Substitutions in a minibinder against a GntR family regulator

The target is a GntR family transcriptional regulator from Micrococcaceae.

Target sequence, possibly a single domain of the protein: MVPPAITTVPSSMTAPPGWPVTRRPRLANGAPVSVDESWLPPHLLPDLLSSDLTGSLYRALGAAGHPVEQAEQTVEAAAASVETAALLGIAPGAPVLLFKRRSFTGTEEPGTPIEYAISTYRSDRYQVSMRLALG

Starting minibinder sequence: GIKLKVTYDPKTENVKVEAENLDLLSALIIGASVHQAAFFEKSFGRPVVKDMELRTERGDLLRVVIVVKDGKVTVDHEVLEPAPPN

Structure prediction before any mutation:
Amino acid sequence: MVPPAITTVPSSMTAPPGWPVTRRPRLANGAPVSVDESWLPPHLLPDLLSSDLTGSLYRALGAAGHPVEQAEQTVEAAAASVETAALLGIAPGAPVLLFKRRSFTGTEEPGTPIEYAISTYRSDRYQVSMRLALG
Amino acid sequence: GIKLKVTYDPKTENVKVEAENLDLLSALIIGASVHQAAFFEKSFGRPVVKDMELRTERGDLLRVVIVVKDGKVTVDHEVLEPAPPN
Repeated sequence: MVPPAITTVPSSMTAPPGWPVTRRPRLANGAPVSVDESWLPPHLLPDLLSSDLTGSLYRALGAAGHPVEQAEQTVEAAAASVETAALLGIAPGAPVLLFKRRSFTGTEEPGTPIEYAISTYRSDRYQVSMRLALG
Repeated sequence: GIKLKVTYDPKTENVKVEAENLDLLSALIIGASVHQAAFFEKSFGRPVVKDMELRTERGDLLRVVIVVKDGKVTVDHEVLEPAPPN
């Protein structure tokens, strides 16, 4: 049996050394949907720390002249850590989806890296309906 | 073949995935990806396109393209490599 399309993240999809990290929950209709962790270039931190990073990180990056233009991302399943589960309001060990992302600014190719992020999504917020047909 | 319909309600921010011949994990990944794209469209203040590939439990290589513009979501899919026969 072939497992789902979840594989080990390549080493290139890891946080750059020395980049500080921020961590914040994201809400949909007042309830937590994901926990986002963003590693940002150190030279941008003073400007970003003087701004509101809750829900507005990307506007702050754009205002500082570093708009996110594109990103590469992988998704894998995992069990929620105790800490992540508490932030999401789910049981420890509950299934989550890990979105690992590298974002770039500039229009050149390759773009300039501006963010490494892990977004952890709870899996129980999605209504899935299936039709089963038996021949 | 794989059939997929995704509905996103911008007022409630709920995502519904209706599927045939697609495993639950793949459907959940697509649902979460729609949620993420909607968040990005709001955060960036401009349209967002997510062009993704995923390997289904059966072994299909599935391309899914999610577009969010003005709070409206479209999702299209294409089987790039079908699963081997049973």

All structures and binding effects described here, however plausible, are predictions rather than measurements.

In the first design, K16V/A32Y pushes predicted binding sharply downward. Binder K16, on the second strand, only grazes target Q127 and S129, whereas A32, on the first helix, nestles against target F99, Y121 and Y126. The variant cannot be placed reliably on the target. A tyrosine may be too large for that aromatic cluster, although its effect cannot be separated from that of K16V. The starting design remains the incumbent, the best so far.

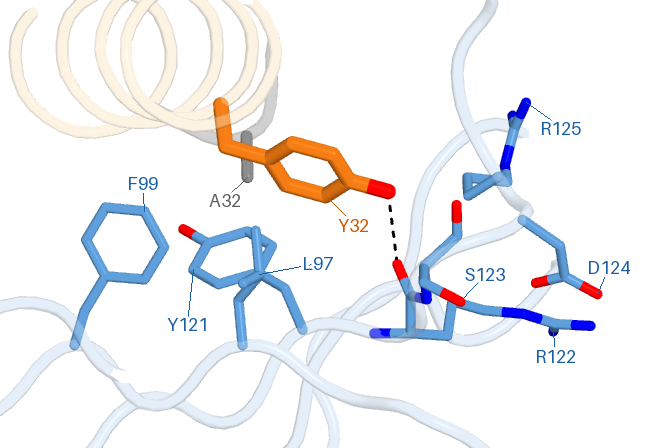
A32Y near target F99 and Y121, with the old side chain in gray, the new one in orange and target residues in blue. Only one of the repeated predictions is pictured each time, with dashes for its possible hydrogen bonds; the text follows the consensus of the predictions, so the two can differ.

For Q36N, the predicted outcome is a large loss of affinity. From the binder helix, Q36 hydrogen-bonds to target Q73 and rests against F99 and Y121. Asparagine keeps the amide but is one methylene shorter, and no dependable binding mode emerges, which suggests that reach matters here.

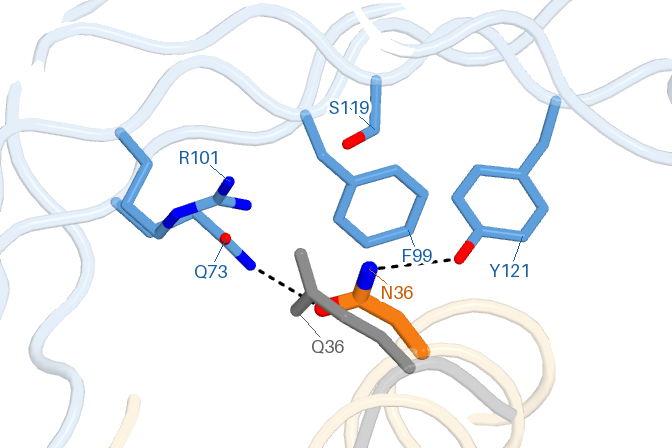
Q36N among target Q73, F99 and Y121.

S43V amounts to a severe predicted setback. Binder S43, late in the helix, lightly contacts target R26, Y58 and R59. With valine the docking is uncertain, so the contacts offer little explanation; a β-branched side chain may suit this turn of the helix poorly.

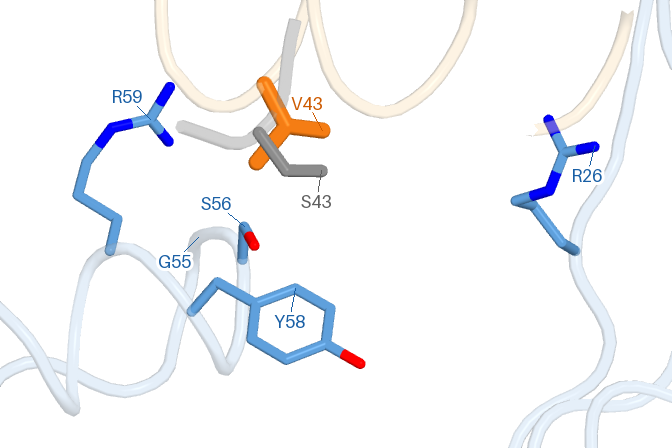
S43V beside target S56, Y58 and R59.

L28R/T56A drives modelled binding far lower. Binder L28 sits on the helix at the margin of target L97, S123, Y126 and V128, while T56, on the binder's third strand, has no lasting target contact. No convincing complex forms. Placing a charge beside a largely nonpolar patch is a plausible cause, though neither substitution is tested alone.

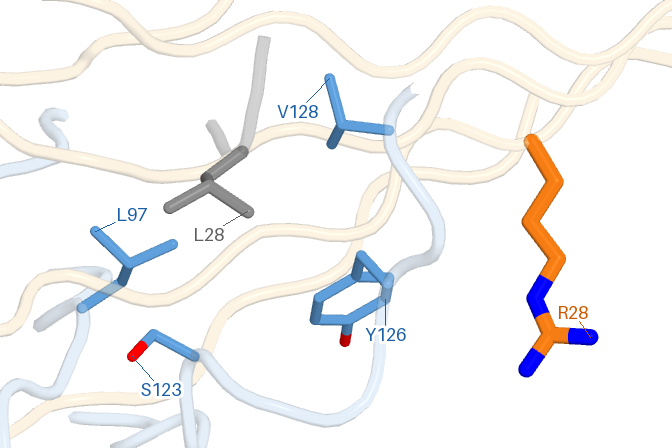
L28R, superimposed on the earlier design's pose, with target L97, Y126 and V128.

For H35D, the prediction is a gain of affinity. On the binder helix, histidine lies against target V33 and Y126 and hydrogen-bonds to the latter. Aspartate preserves both interactions with Y126, exchanges V33 for Y121, and forms salt bridges with target R26 and R125. The backbone of binder E13 also gains a hydrogen bond to R125. A carboxylate apparently complements the two arginines, and this design becomes the incumbent.

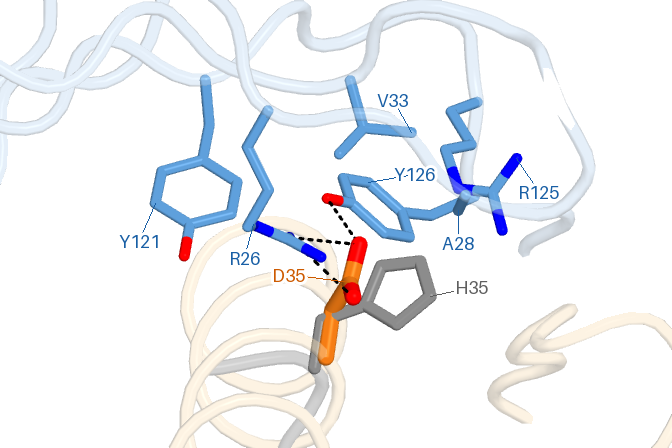
H35D with target R26, Y121, R125 and Y126.

Q36W/F40M is a major setback in the predictions. Binder Q36 supplies the hydrogen bond to target Q73, and F40, one helical turn along, leans on target Y58 and R101. The variant has no trustworthy placement. Crowding by tryptophan, loss of the amide and loss of the phenyl ring could each contribute.

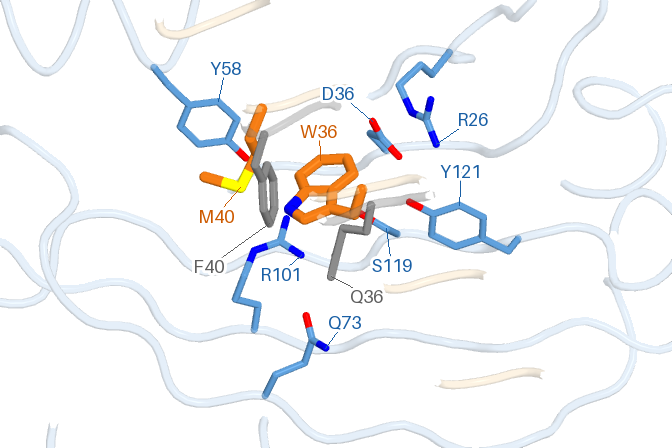
Q36W/F40M near target Y58, Q73, R101 and Y121.

F39D/F40Q moves predicted binding downward. Binder F39 lies against target R26; aspartate keeps that contact and adds a salt bridge, but also approaches the like charge of target D36. Glutamine at position 40 loses target Y58 and only brushes R101. On the binder strand, E13 and V15 lose contacts, although nearby T12 gains a hydrogen bond. Repulsion and poorer packing seem to outweigh the new ion pair.

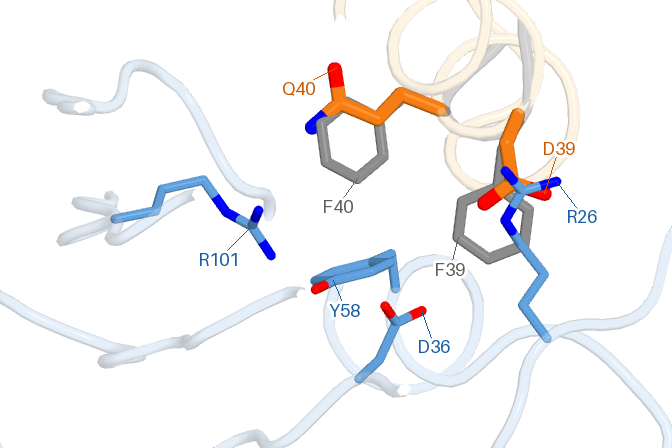
F39D/F40Q with target R26, D36, Y58 and R101.

For V17W/D35V, the computed outcome is a steep loss of affinity. Binder V17 pairs through its backbone with target Q127 and S129, in the manner of a β-sheet, and D35 engages the two target arginines. Valine cannot form those salt bridges, and tryptophan might disturb the strand pairing, but without a reliable complex the cause stays open.

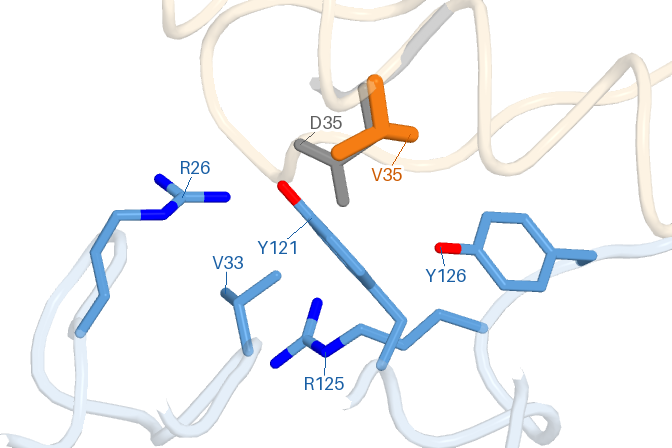
D35V beside target R26, R125 and Y126.

G31F/S33Y represents a large modelled setback. Both small residues lie on the binder helix, G31 just reaching target Y126 and S33 just reaching target F99. The variant finds no well-defined position, perhaps because the gaps beside these residues cannot hold two aromatic rings.

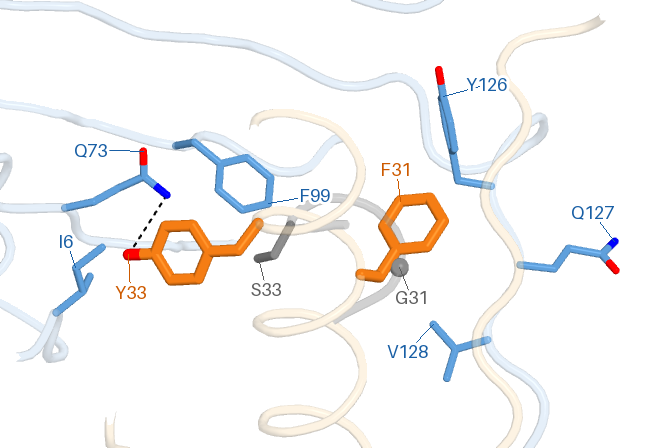
G31F/S33Y among target Q73, F99, Y126 and V128.

L22W/A32M sends expected binding steeply downward. In a binder loop, residue 22 only skims target M130, whether leucine or tryptophan. Methionine at 32 retains alanine's aromatic neighbours and also reaches target L97. The surroundings shift: binder L25 replaces I29 against L97, and D35 gains a hydrogen bond to target Y121, but both D35 and E13 lose their links to target R125. As with A32Y, excess bulk may displace the helix, though a second substitution again clouds the inference.

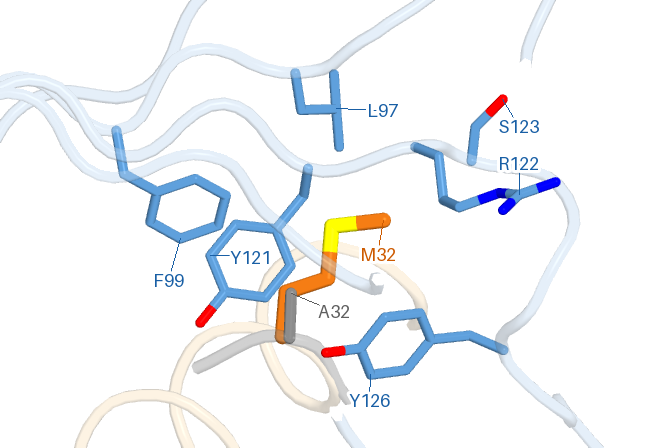
A32M with target L97, F99, Y121 and Y126.

For K16S/G31A, the predicted result is higher affinity. Serine contacts target Q127 as lysine does in the incumbent, while alanine settles against target Y126, which glycine scarcely reaches. Binder L28 now also meets Y126, and the hydrogen bond to target N29 passes from binder E13 to T12. The added methyl group plausibly fills a small gap and steadies the helix, although this design alone cannot assign the credit. Both substitutions enter the incumbent.

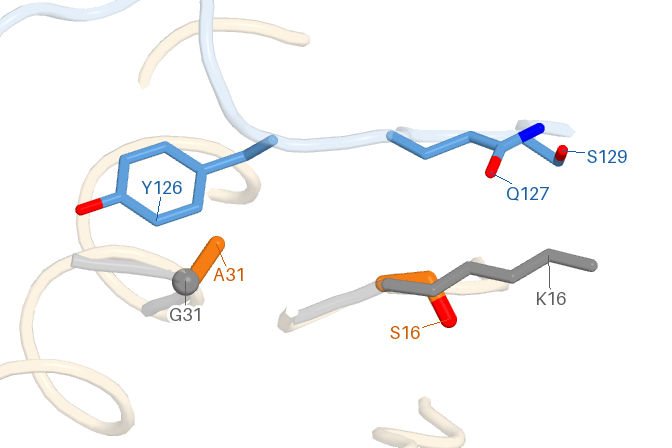
K16S/G31A near target Y126, Q127 and S129.

R46H proves a roughly neutral change in predicted binding. From a binder loop, R46 hydrogen-bonds to the backbone of target V68 and forms a salt bridge with E69, whereas histidine makes no persistent contact. These polar interactions seem to contribute little, perhaps because water competes for them. The incumbent keeps R46.

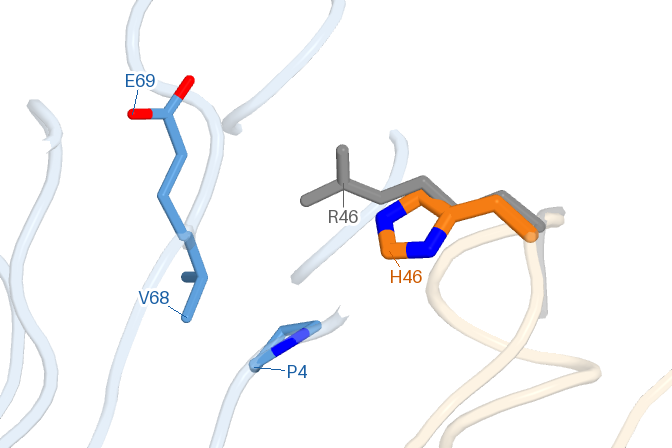
R46H beside target V68 and E69.

F44M/K50Q pushes modelled binding upward. At the end of the binder helix, methionine touches target Y58 and V68, as phenylalanine does. On the third strand, glutamine keeps lysine's faint contact with target Q73 and drops that with F99. A flexible side chain at 44 may fit more comfortably, but such similar contacts do not explain the gain. The pair is carried forward.

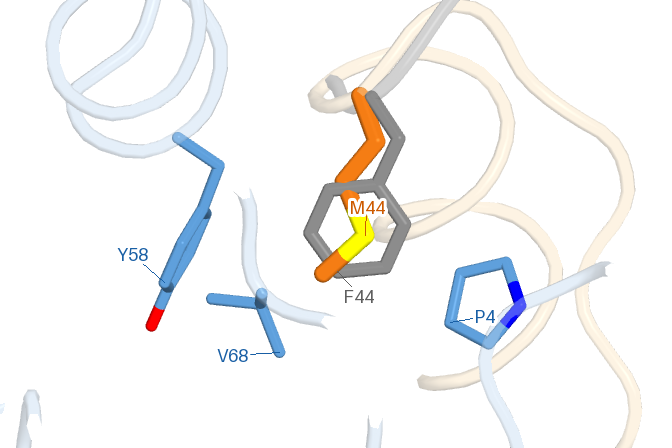
F44M with target Y58 and V68.

For E18D/D35N, the expected outcome is a loss of affinity. Binder strand residue 18 remains marginal to target S129. Asparagine at 35 turns the salt bridge with target R26 into a hydrogen bond and gives up the interactions with Y126, while binder T12 loses its bond to target N29. Since asparagine is close to aspartate in size, the charge probably matters, although E18D may contribute.

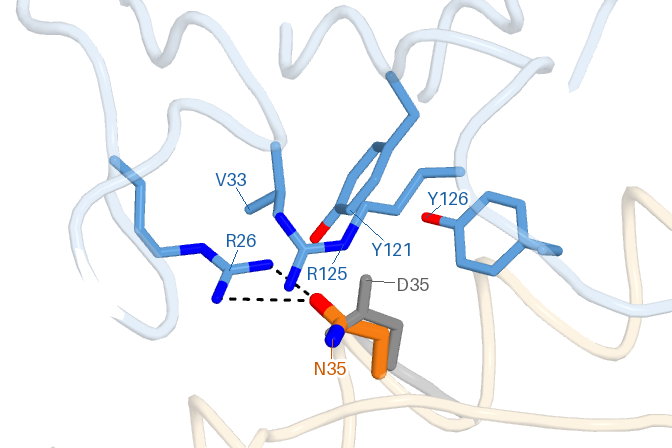
D35N among target R26, Y121 and Y126.

F39L/D51A comes out as a predicted setback. Leucine still contacts target R26, but binder D35 loses its salt bridge to that arginine. On the binder's third strand, A51 gains a backbone hydrogen bond with target I6, where aspartate has no stable contact, and the bond to target N29 returns from binder T12 to E13. One reading is that the phenyl ring holds R26 in place for D35, though the pair does not isolate this effect.

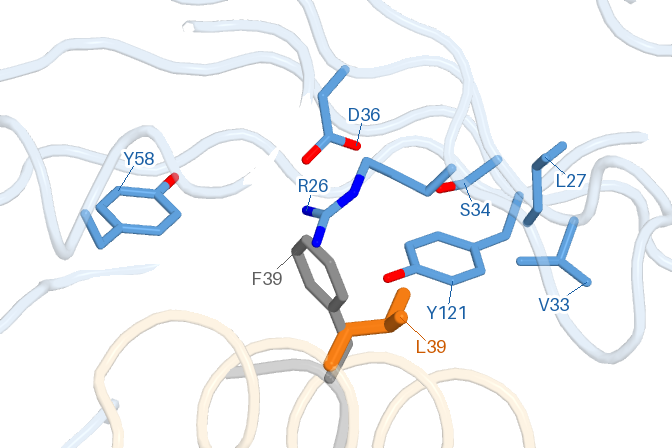
F39L near target R26, L27 and V33.

The reversion S16K leaves predicted binding essentially where it stands. Either side chain on the binder strand lies against target Q127. This indifference points to G31A as the source of the earlier gain from K16S/G31A. The incumbent retains serine.

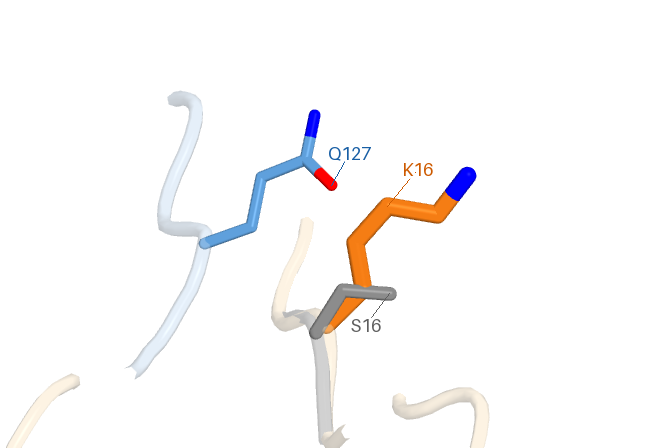
S16K beside target Q127.

For S43L/P47M, the computed result is lower affinity. In the incumbent, S43 contacts target Y58 and hydrogen-bonds through its backbone to target S56 and R59. Leucine keeps these partners and adds packing against S56, but binder M44 loses target V68. Binder loop residue 47 makes no sustained contact in either form. Leucine may nudge its neighbour aside, or removing proline may loosen the loop.

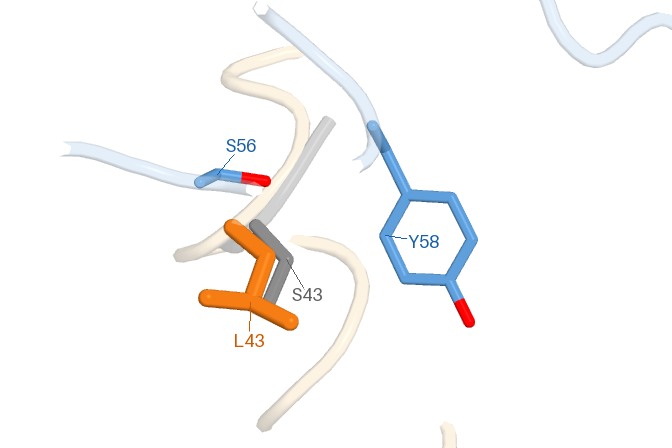
S43L with target S56 and Y58.

The best design overall carries K16S/G31A/H35D/F44M/K50Q. It is predicted to bind far better than the starting design, with a confidently modelled interface.

Final sequence: GIKLKVTYDPKTENVSVEAENLDLLSALIIAASVDQAAFFEKSMGRPVVQDMELRTERGDLLRVVIVVKDGKVTVDHEVLEPAPPN

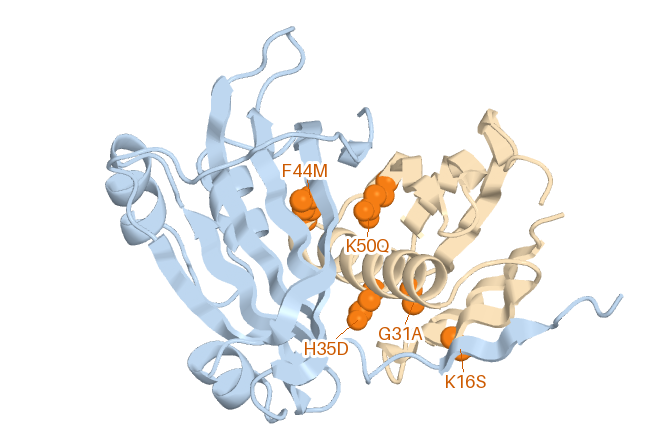
The whole final complex, with the target in pale blue, the binder in pale orange and side chains that differ from the start as orange spheres.

The predictions favour a binder that joins a paired strand to a closely fitted helix. Binder V17 and A19 bond through their backbones to target Q127, S129 and R131, while nonpolar L24, A27 and I29 cover target V75, L97, V128 and M130. Against the target's aromatic cluster of F99, Y121 and Y126, alanine is favoured at binder positions 31 and 32. Position 35 does best with aspartate, paired with target R26, and position 36 with glutamine, which is long enough to reach target Q73. Farther along the helix, the favoured designs keep phenylalanine at 39 and 40, against target R26, Y58 and R101, and serine at 43. Methionine at 44 is supported only together with glutamine at 50.

Binder position 16 accepts lysine or serine, and position 46 arginine or histidine, with little predicted difference. The clearest changes to avoid are shortening Q36 and placing valine at 43. Evidence from paired substitutions also argues against bulk at positions 31 to 33, a positive charge at 28, removal of the negative charge at 35, and loss of the rings at 39 and 40.